# Substitutions in a nanobody against a helix-turn-helix regulator

The target is a helix-turn-helix transcriptional regulator from Ligilactobacillus saerimneri, possibly a single domain of it.

Target sequence: MNTWDDLLKNQTALTKEEVYIIDSLSSLVVQRIKRGITQAELAKQMGMSQSQLARLENLDYFPEITMLYKYTAGLAAQIENNKKI

Starting nanobody: QVQLQESGGGLVQAGGSLRLSCAASGRTSSIYVSGWFRQAPGKEREFVAAIFWNTGRTYDADSVKGRFAISRDNAKNTVYLQMNSLKPEDTAVYYCAADGTGSTRRFPSPLAYWGQGTQVTVSS

In silico complex, binder last:
Amino acid sequence: MNTWDDLLKNQTALTKEEVYIIDSLSSLVVQRIKRGITQAELAKQMGMSQSQLARLENLDYFPEITMLYKYTAGLAAQIENNKKI
Amino acid sequence: QVQLQESGGGLVQAGGSLRLSCAASGRTSSIYVSGWFRQAPGKEREFVAAIFWNTGRTYDADSVKGRFAISRDNAKNTVYLQMNSLKPEDTAVYYCAADGTGSTRRFPSPLAYWGQGTQVTVSS
């Protein structure tokens, strides 16, 4: 299985909710990377350690949906902080 | 801990194609995301594409969408960037980058591991 589309077509181990979480988190991680925001910076905004954030980003566990909101809020806060002079 | 080596760059005519490779070595079992960035002379480094190793989910920058495709060979610890319909504006040094779960990150980089880069030059 070599692509996301192949996984979605043939998976029997993931629920629709789990697929949504994977897709959403991956998109958020790409947003962090694209904006040049480090794990340490984002983790600080989220009130967690860099190692905790690394485990989240690797999907060492499936986070609850509220963690996706916390990630989104952390990104927004760091983006706003980067704008200040 | 993880070493990345790009290859496949070169000189190509506009409209042509190239495939870049990024071979990872070392503690590669910890890698969860890889990406390509590029930097043209006098410009800031920009994101090109990313792939997640455990899911295969990919993302492309708008500037390359439909023309470039990132992929991963599950067996070889290698990430590819297929570049089609190349334009002179794609001329840049292309960098492979990756992140792992056991890495110690250094500021200010958004990803822990970086290759040395490979030149892509697109002539008109």

Numbering runs sequentially along each chain, without an antibody scheme. Every structure and outcome here is computed rather than measured.

The starting binder lies along a target helix. Its framework Phe37 and Phe47, with Val33, Phe52, Pro110 and Leu111, cover a largely hydrophobic strip around target Val30 and Ile33. CDR2 reaches target Trp4, Asp23 and Asn58, while CDR1 and CDR3 both meet target Gln39. This design is the initial running best.

Trial 1. Problem: Would I regret ordering R57V/Y59V? Solution: Probably; predicted binding is far worse, and the start is retained. In CDR2, Arg57 forms a salt bridge with target Asp23 and rests on Trp4, while Tyr59 hydrogen-bonds to the target backbone at Asp23 and Ser27. Valines offer neither reach nor polar groups, which may explain why no reliable complex emerges.

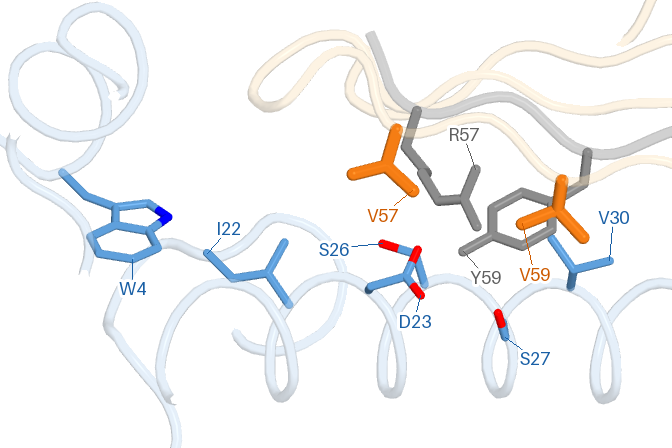
R57V/Y59V near target Trp4, Asp23, Ser27 and Val30, with old side chains gray, new ones orange and target residues blue. Each close-up shows one of several predicted models, with close polar atoms joined by dashes; the text counts only contacts that most of the models share.

Trial 2. Problem: Describe how N54R/R105T/S109Y binds compared with the running best. Solution: It is predicted to bind more tightly and becomes the running best. In CDR2, Asn54 hydrogen-bonds to the backbone of target Asn58; arginine keeps that bond and adds target Trp4, the Leu59 backbone and salt bridges to Asp5 and Asp60. In CDR3, Thr105 removes a positive charge near target Arg32, touches Thr38 and bonds to the Gln39 backbone. Position 109 stays peripheral. Better charge matching plausibly helps, though no substitution is isolated.

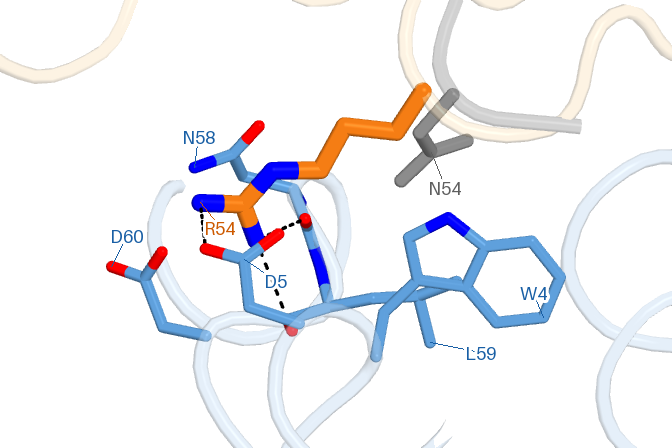
N54R with target Trp4, Asp5, Asn58, Leu59 and Asp60.

Trial 3. Problem: Does F107Y/P110V raise, lower or preserve binding? Solution: It lowers predicted binding sharply, leaving no dependable pose. In CDR3, Phe107 only grazes target Thr38 and Glu41, whereas Pro110 fits against target Ile33 and Gly36, its backbone bonding to Arg32. Losing the rigid proline seems the likelier cause.

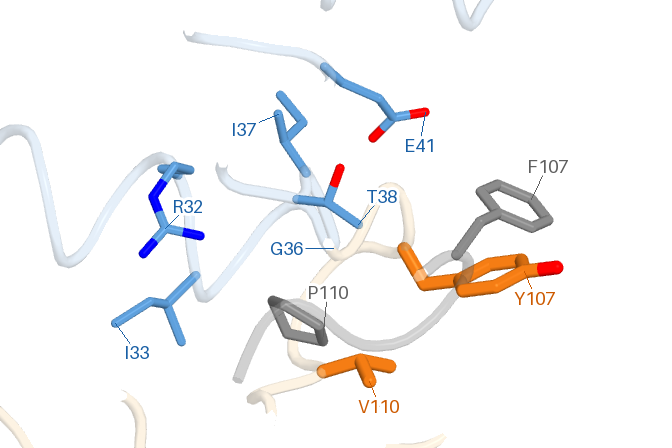
F107Y/P110V overlaid on the earlier pose, near target Arg32, Ile33, Gly36 and Thr38.

Trial 4. Problem: How does R54I/P110E affect the bound state? Solution: The modelled complex is severely destabilised and cannot be placed reliably. Isoleucine cannot reproduce Arg54's salt bridges to target Asp5 and Asp60, and Glu110 would bring charge beside the hydrophobic target Ile33. Either could be responsible.

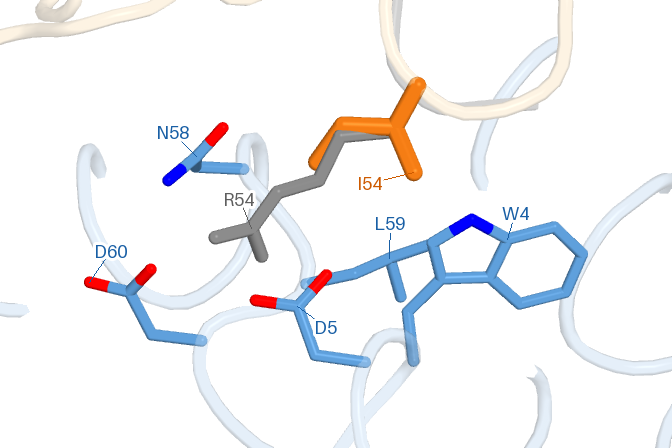
R54I overlaid on the earlier pose, near target Trp4, Asp5 and Asp60.

Trial 5. Problem: Would I regret ordering P108E/Y109L? Solution: Not really; predicted binding is about the same, though the pair is not adopted. Both CDR3 positions are marginal: Pro108 skims target Gly36, and Glu108 and either residue at 109 skim target Thr38. Binder Thr105 loses its bond to the target Gln39 backbone at little apparent cost.

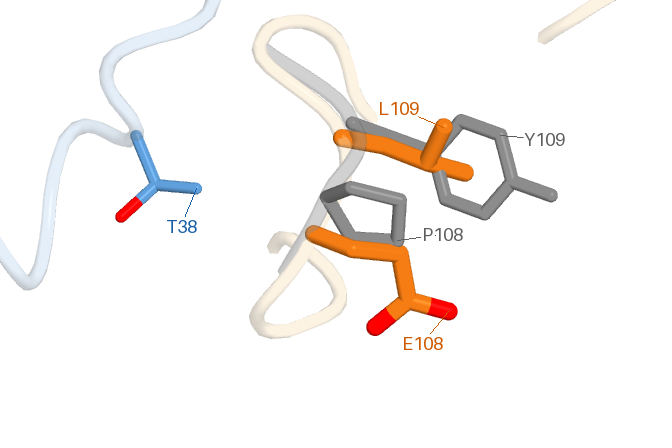
P108E/Y109L beside target Thr38.

Trial 6. Problem: Describe how Y32L/R54Y/D99N binds compared with the running best. Solution: It is expected to bind far more weakly, with no credible pose. Leucine cannot make the hydrogen bonds from CDR1's Tyr32 to target Gln39 and Glu57, and Tyr54 lacks the charge that suits target Asp5 and Asp60. Asp99 in CDR3 has only faint contact with target Arg32 and Gln39. The individual costs are unknown.

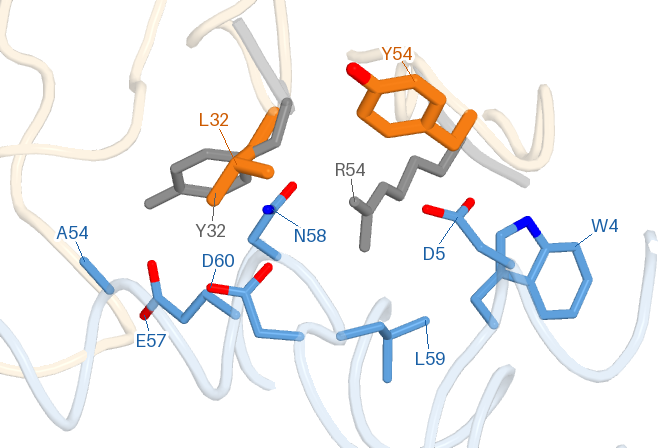
Y32L/R54Y overlaid on the earlier pose, near target Asp5, Glu57, Asn58 and Asp60.

Trial 7. Problem: Does Y59S/Y109H raise, lower or preserve binding? Solution: It lowers predicted binding. Ser59 still touches target Val30, as tyrosine does, and His109 still brushes target Thr38. Thr105's bond to target Gln39 disappears, but trial 5 tolerates that. The contacts explain little, although serine presumably covers less of the helix.

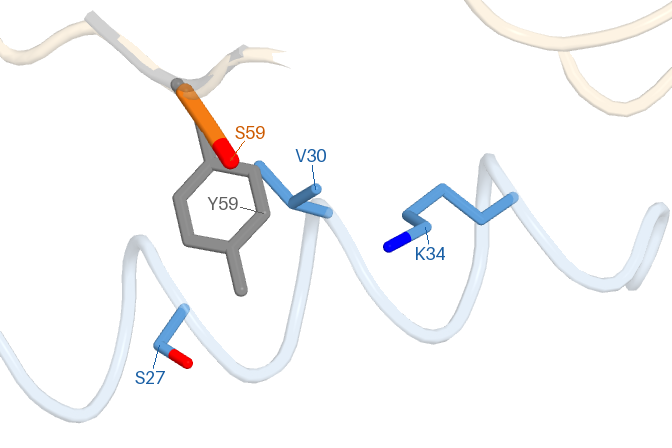
Y59S with target Ser27, Val30 and Lys34.

Trial 8. Problem: How does T104V/P110D affect the bound state? Solution: It is greatly destabilised in the prediction, with no settled arrangement. Thr104 in CDR3 hardly reaches target Gln50, so suspicion falls on exchanging Pro110's nonpolar ring for a carboxylate beside target Ile33.

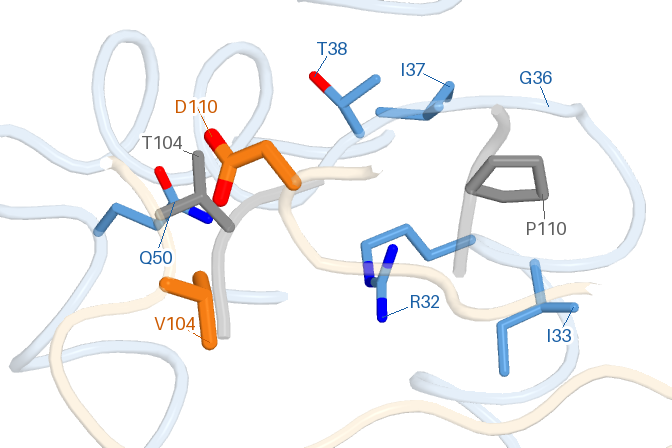
T104V/P110D overlaid on the earlier pose, near target Arg32, Ile33, Gly36 and Gln50.

Trial 9. Problem: Would I regret ordering P110H/L111W? Solution: Probably; predicted binding is much worse, and the pose becomes uncertain. Pro110 and its CDR3 neighbour Leu111 both press against target Ile33. Two larger aromatic rings may not fit there.

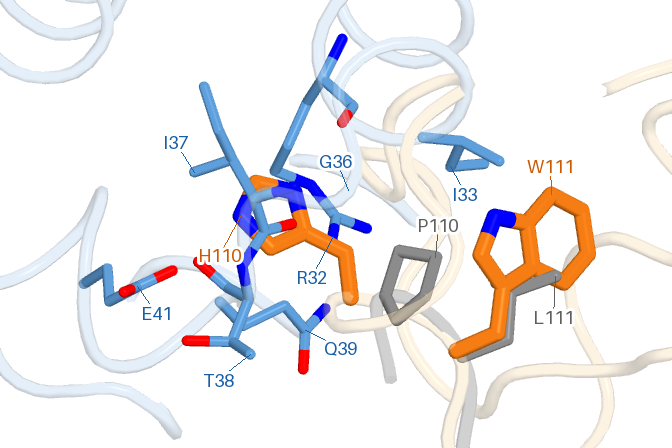
P110H/L111W overlaid on the earlier pose, near target Arg32, Ile33 and Gly36.

Trial 10. Problem: Describe how Y32N/T55W binds compared with the running best. Solution: It is predicted to bind about as well, and the running best stands. Asn32 keeps contact with target Asn58 but gives up tyrosine's hydrogen bonds. In CDR2, Trp55 extends threonine's contact with target Trp4 and Ile22 to Leu7 and Leu59. Binder Arg54 loses its bridge to target Asp5, while binder Tyr59 gains a bond to the target Ser27 backbone. Gains may offset losses.

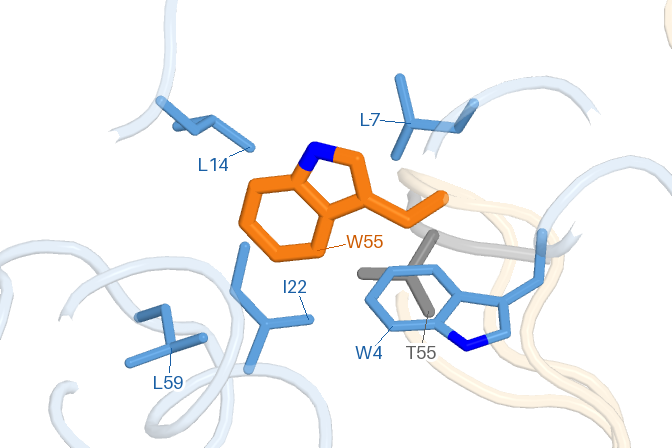
T55W among target Trp4, Leu7, Ile22 and Leu59.

Trial 11. Problem: Does G100A/T101V raise, lower or preserve binding? Solution: It raises predicted binding and becomes the running best. In CDR3, neither glycine nor alanine at 100 holds a lasting target contact, and Val101 lies against target Asn58 as threonine does. The contacts do not explain the gain; alanine might stiffen the loop.

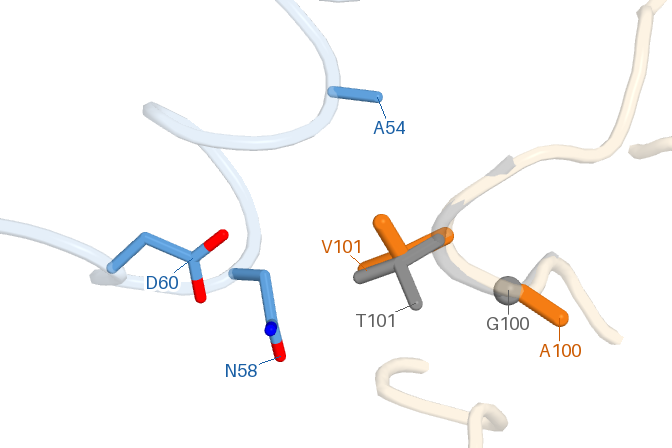
G100A/T101V near target Ala54, Asn58 and Asp60.

Trial 12. Problem: How does T55I/Y59S affect the bound state? Solution: The modelled complex is strongly destabilised and adopts a different pose. Position 55 leaves target Trp4 and Ile22 to graze Leu14. Position 59 leaves the target helix around Ser26 to bond with the backbone of Asn10 and Thr12. Tyr59 may help fix the binder's position, although serine causes no such move in trial 7.

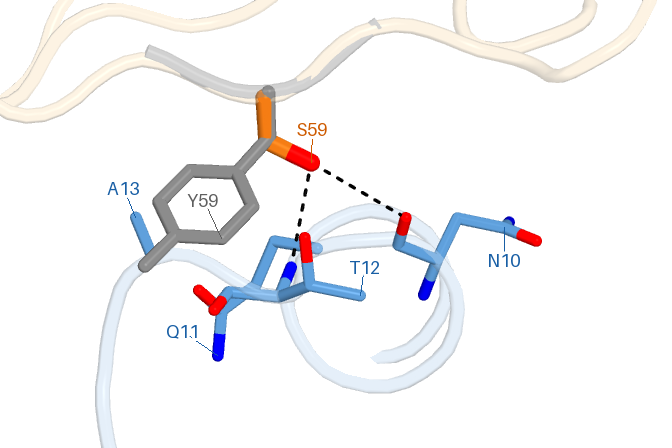
Y59S near target Asn10, Gln11 and Thr12, with the earlier binder overlaid on the new pose.

Trial 13. Problem: Would I regret ordering Y32V/Y59F/L111H? Solution: Probably; predicted binding is far worse. All three positions keep their surface contacts, but Val32 loses the hydrogen bonds to target Gln39 and Glu57, and Phe59 loses the one to the target Asp23 backbone. His111 puts a polar ring against target Ile33. Binder Asp99 now pairs with target Arg32 but also nears the like-charged Glu57. Surface contact alone appears insufficient.

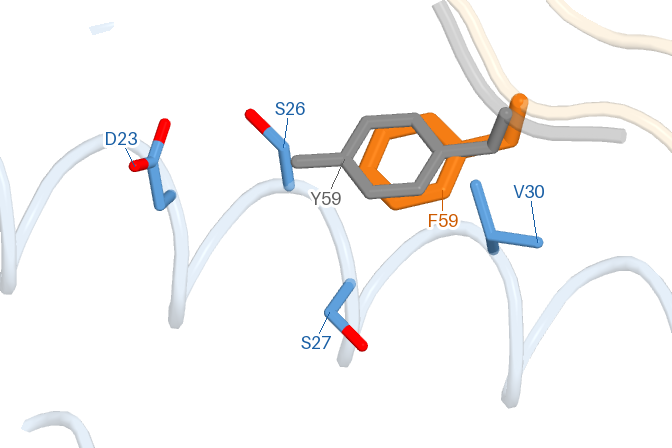
Y59F with target Asp23, Ser26, Ser27 and Val30.

Trial 14. Problem: Describe how Y59T/T104S binds compared with the running best. Solution: It is predicted to bind far more weakly, in a shifted pose. Thr59 retains target Val30 but loses Asp23, Ser26 and Ser27, while position 104 remains on the fringe of target Gln50. Threonine has a hydroxyl but seems to lack tyrosine's reach.

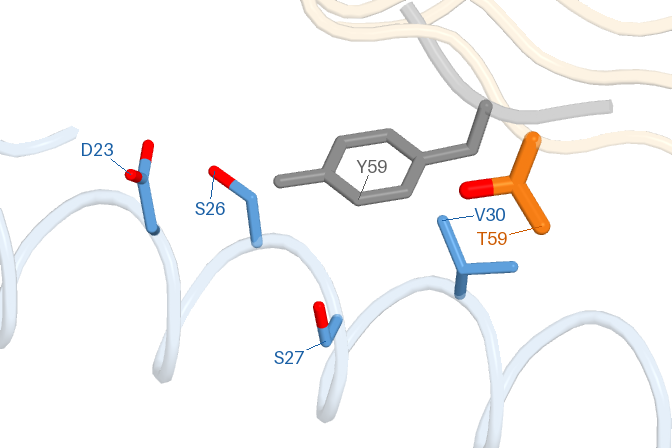
Y59T with target Asp23, Ser26, Ser27 and Val30.

Trial 15. Problem: Does Y32R/T55L raise, lower or preserve binding? Solution: It lowers predicted binding greatly, and no trustworthy pose remains. Arg32 replaces the ring against target Glu57 and Asn58 with a flexible, charged chain; Leu55 replaces the threonine by target Trp4 and Ile22. Trial 10 tolerates changes at both positions, so these particular side chains may fit poorly.

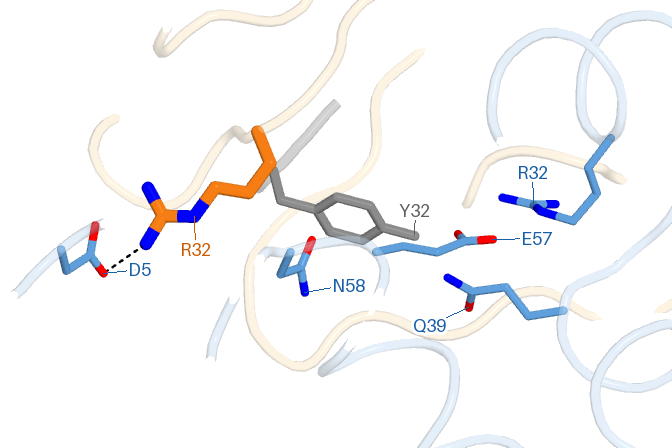
Y32R with target Arg32, Gln39, Glu57 and Asn58.

Trial 16. Problem: How does S103D/Y109W affect the bound state? Solution: It is predicted to be destabilised. In CDR3, Ser103's backbone bonds to target Gln50, whereas Asp103 keeps no stable contact. Trp109, like tyrosine, merely skims target Thr38, and binder Thr105 loses target Thr38 and Gln39. This stretch of loop may be loosening.

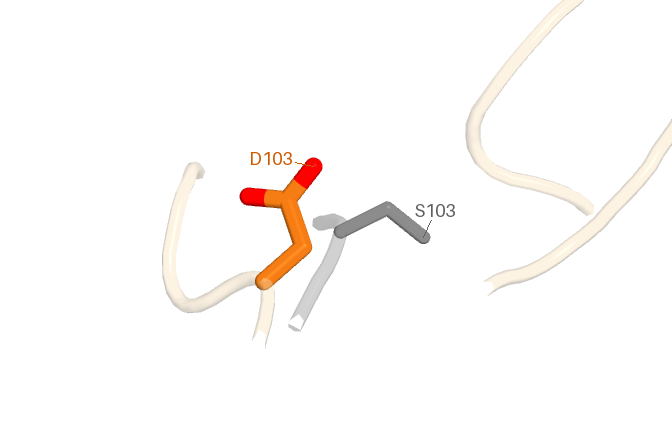
S103D, with no target residue close enough to draw.

Trial 17. Problem: Would I regret ordering V33I/F107N? Solution: No; predicted binding improves, giving a new running best. In CDR1, Ile33 adds a light touch on target Val29 to valine's on target Ile33, and framework Phe47 gains contact with target Ile33. Asn107 only brushes target Thr38, while binder Arg54 and Thr55 lose target Trp4. A snugger hydrophobic strip could explain the gain, as could removing a little-used phenylalanine.

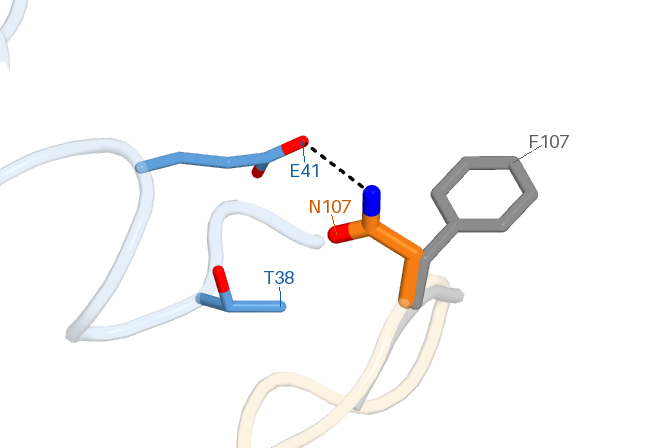
F107N beside target Thr38 and Glu41.

Trial 18. Problem: Describe how T55L/Y59K binds compared with the running best. Solution: It is expected to bind far more weakly, in another pose. Thr55's backbone bond to target Gln11 gives way to leucine contacts with target Tyr61 and Phe62. Lys59 leaves tyrosine's helical site for target Ala13, again suggesting that the ring helps position CDR2.

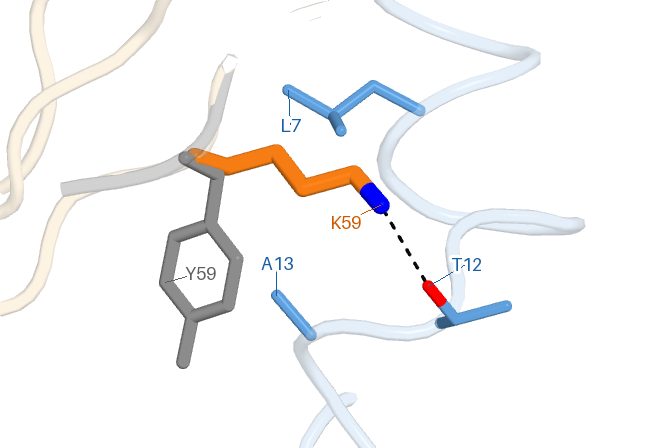
Y59K near target Leu7, Thr12 and Ala13, with the earlier binder overlaid on the new pose.

Trial 19. Problem: Does Y32G/R54Y/L111W raise, lower or preserve binding? Solution: It lowers predicted binding steeply, without a convincing complex. Gly32 has no side chain for target Gln39 and Glu57, Tyr54 has no charge for target Asp5 and Asp60, and Trp111 may crowd target Ile33. Their effects cannot be separated.

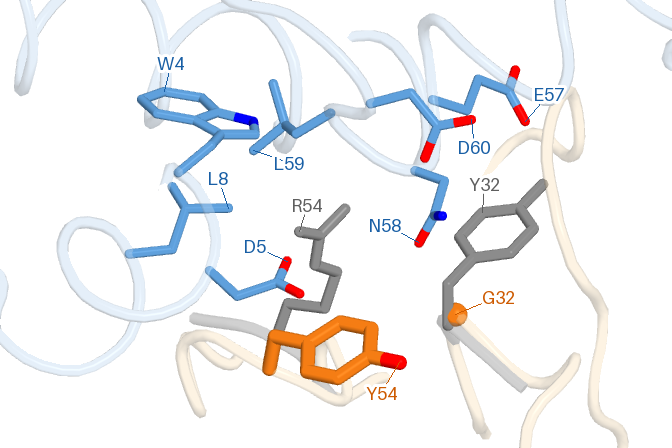
Y32G/R54Y overlaid on the earlier pose, near target Asp5, Glu57, Asn58 and Asp60.

The overall best comes from trial 17 and carries V33I/N54R/G100A/T101V/R105T/F107N/S109Y. It is predicted to bind far better than the start, with a confidently modelled interface.

Final sequence: QVQLQESGGGLVQAGGSLRLSCAASGRTSSIYISGWFRQAPGKEREFVAAIFWRTGRTYDADSVKGRFAISRDNAKNTVYLQMNSLKPEDTAVYYCAADAVGSTTRNPYPLAYWGQGTQVTVSS

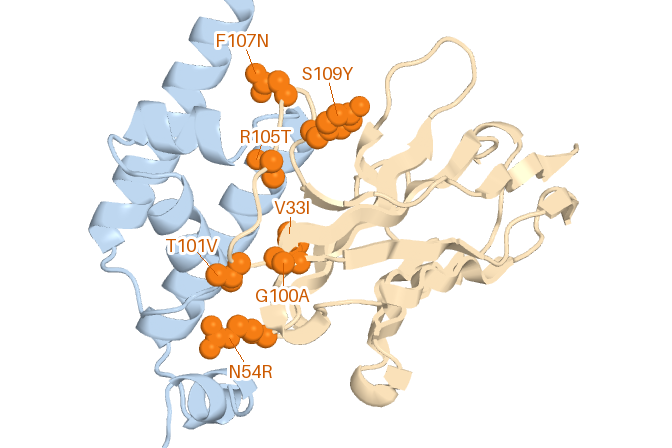
The final complex, with the target pale blue, the binder pale orange and side chains that differ from the start as orange spheres.

The predictions favor a hydrophobic centre with matching polar groups around it, though every trial combines substitutions, so single-position preferences are inferences. Target Val29, Val30 and Ile33 are covered by binder Phe37, Phe47, Phe52, Pro110 and Leu111, with isoleucine at binder position 33 alongside. In CDR2, the predictions favor Arg54 for target Asp5 and Asp60, Arg57 for target Asp23, and Tyr59, whose ring lies along the helix while its hydroxyl reaches the backbone. Binder Tyr32 suits target Gln39 and Glu57, although asparagine is tolerated together with Trp55. In CDR3, Ala100, Val101 and an uncharged Thr105 accompany predicted gains, and peripheral positions 107 to 109 allow some variety.

The predictions argue against replacing binder Arg54, Tyr59 or Pro110, or putting an aromatic ring at 111: every variant that does so is predicted to bind more weakly.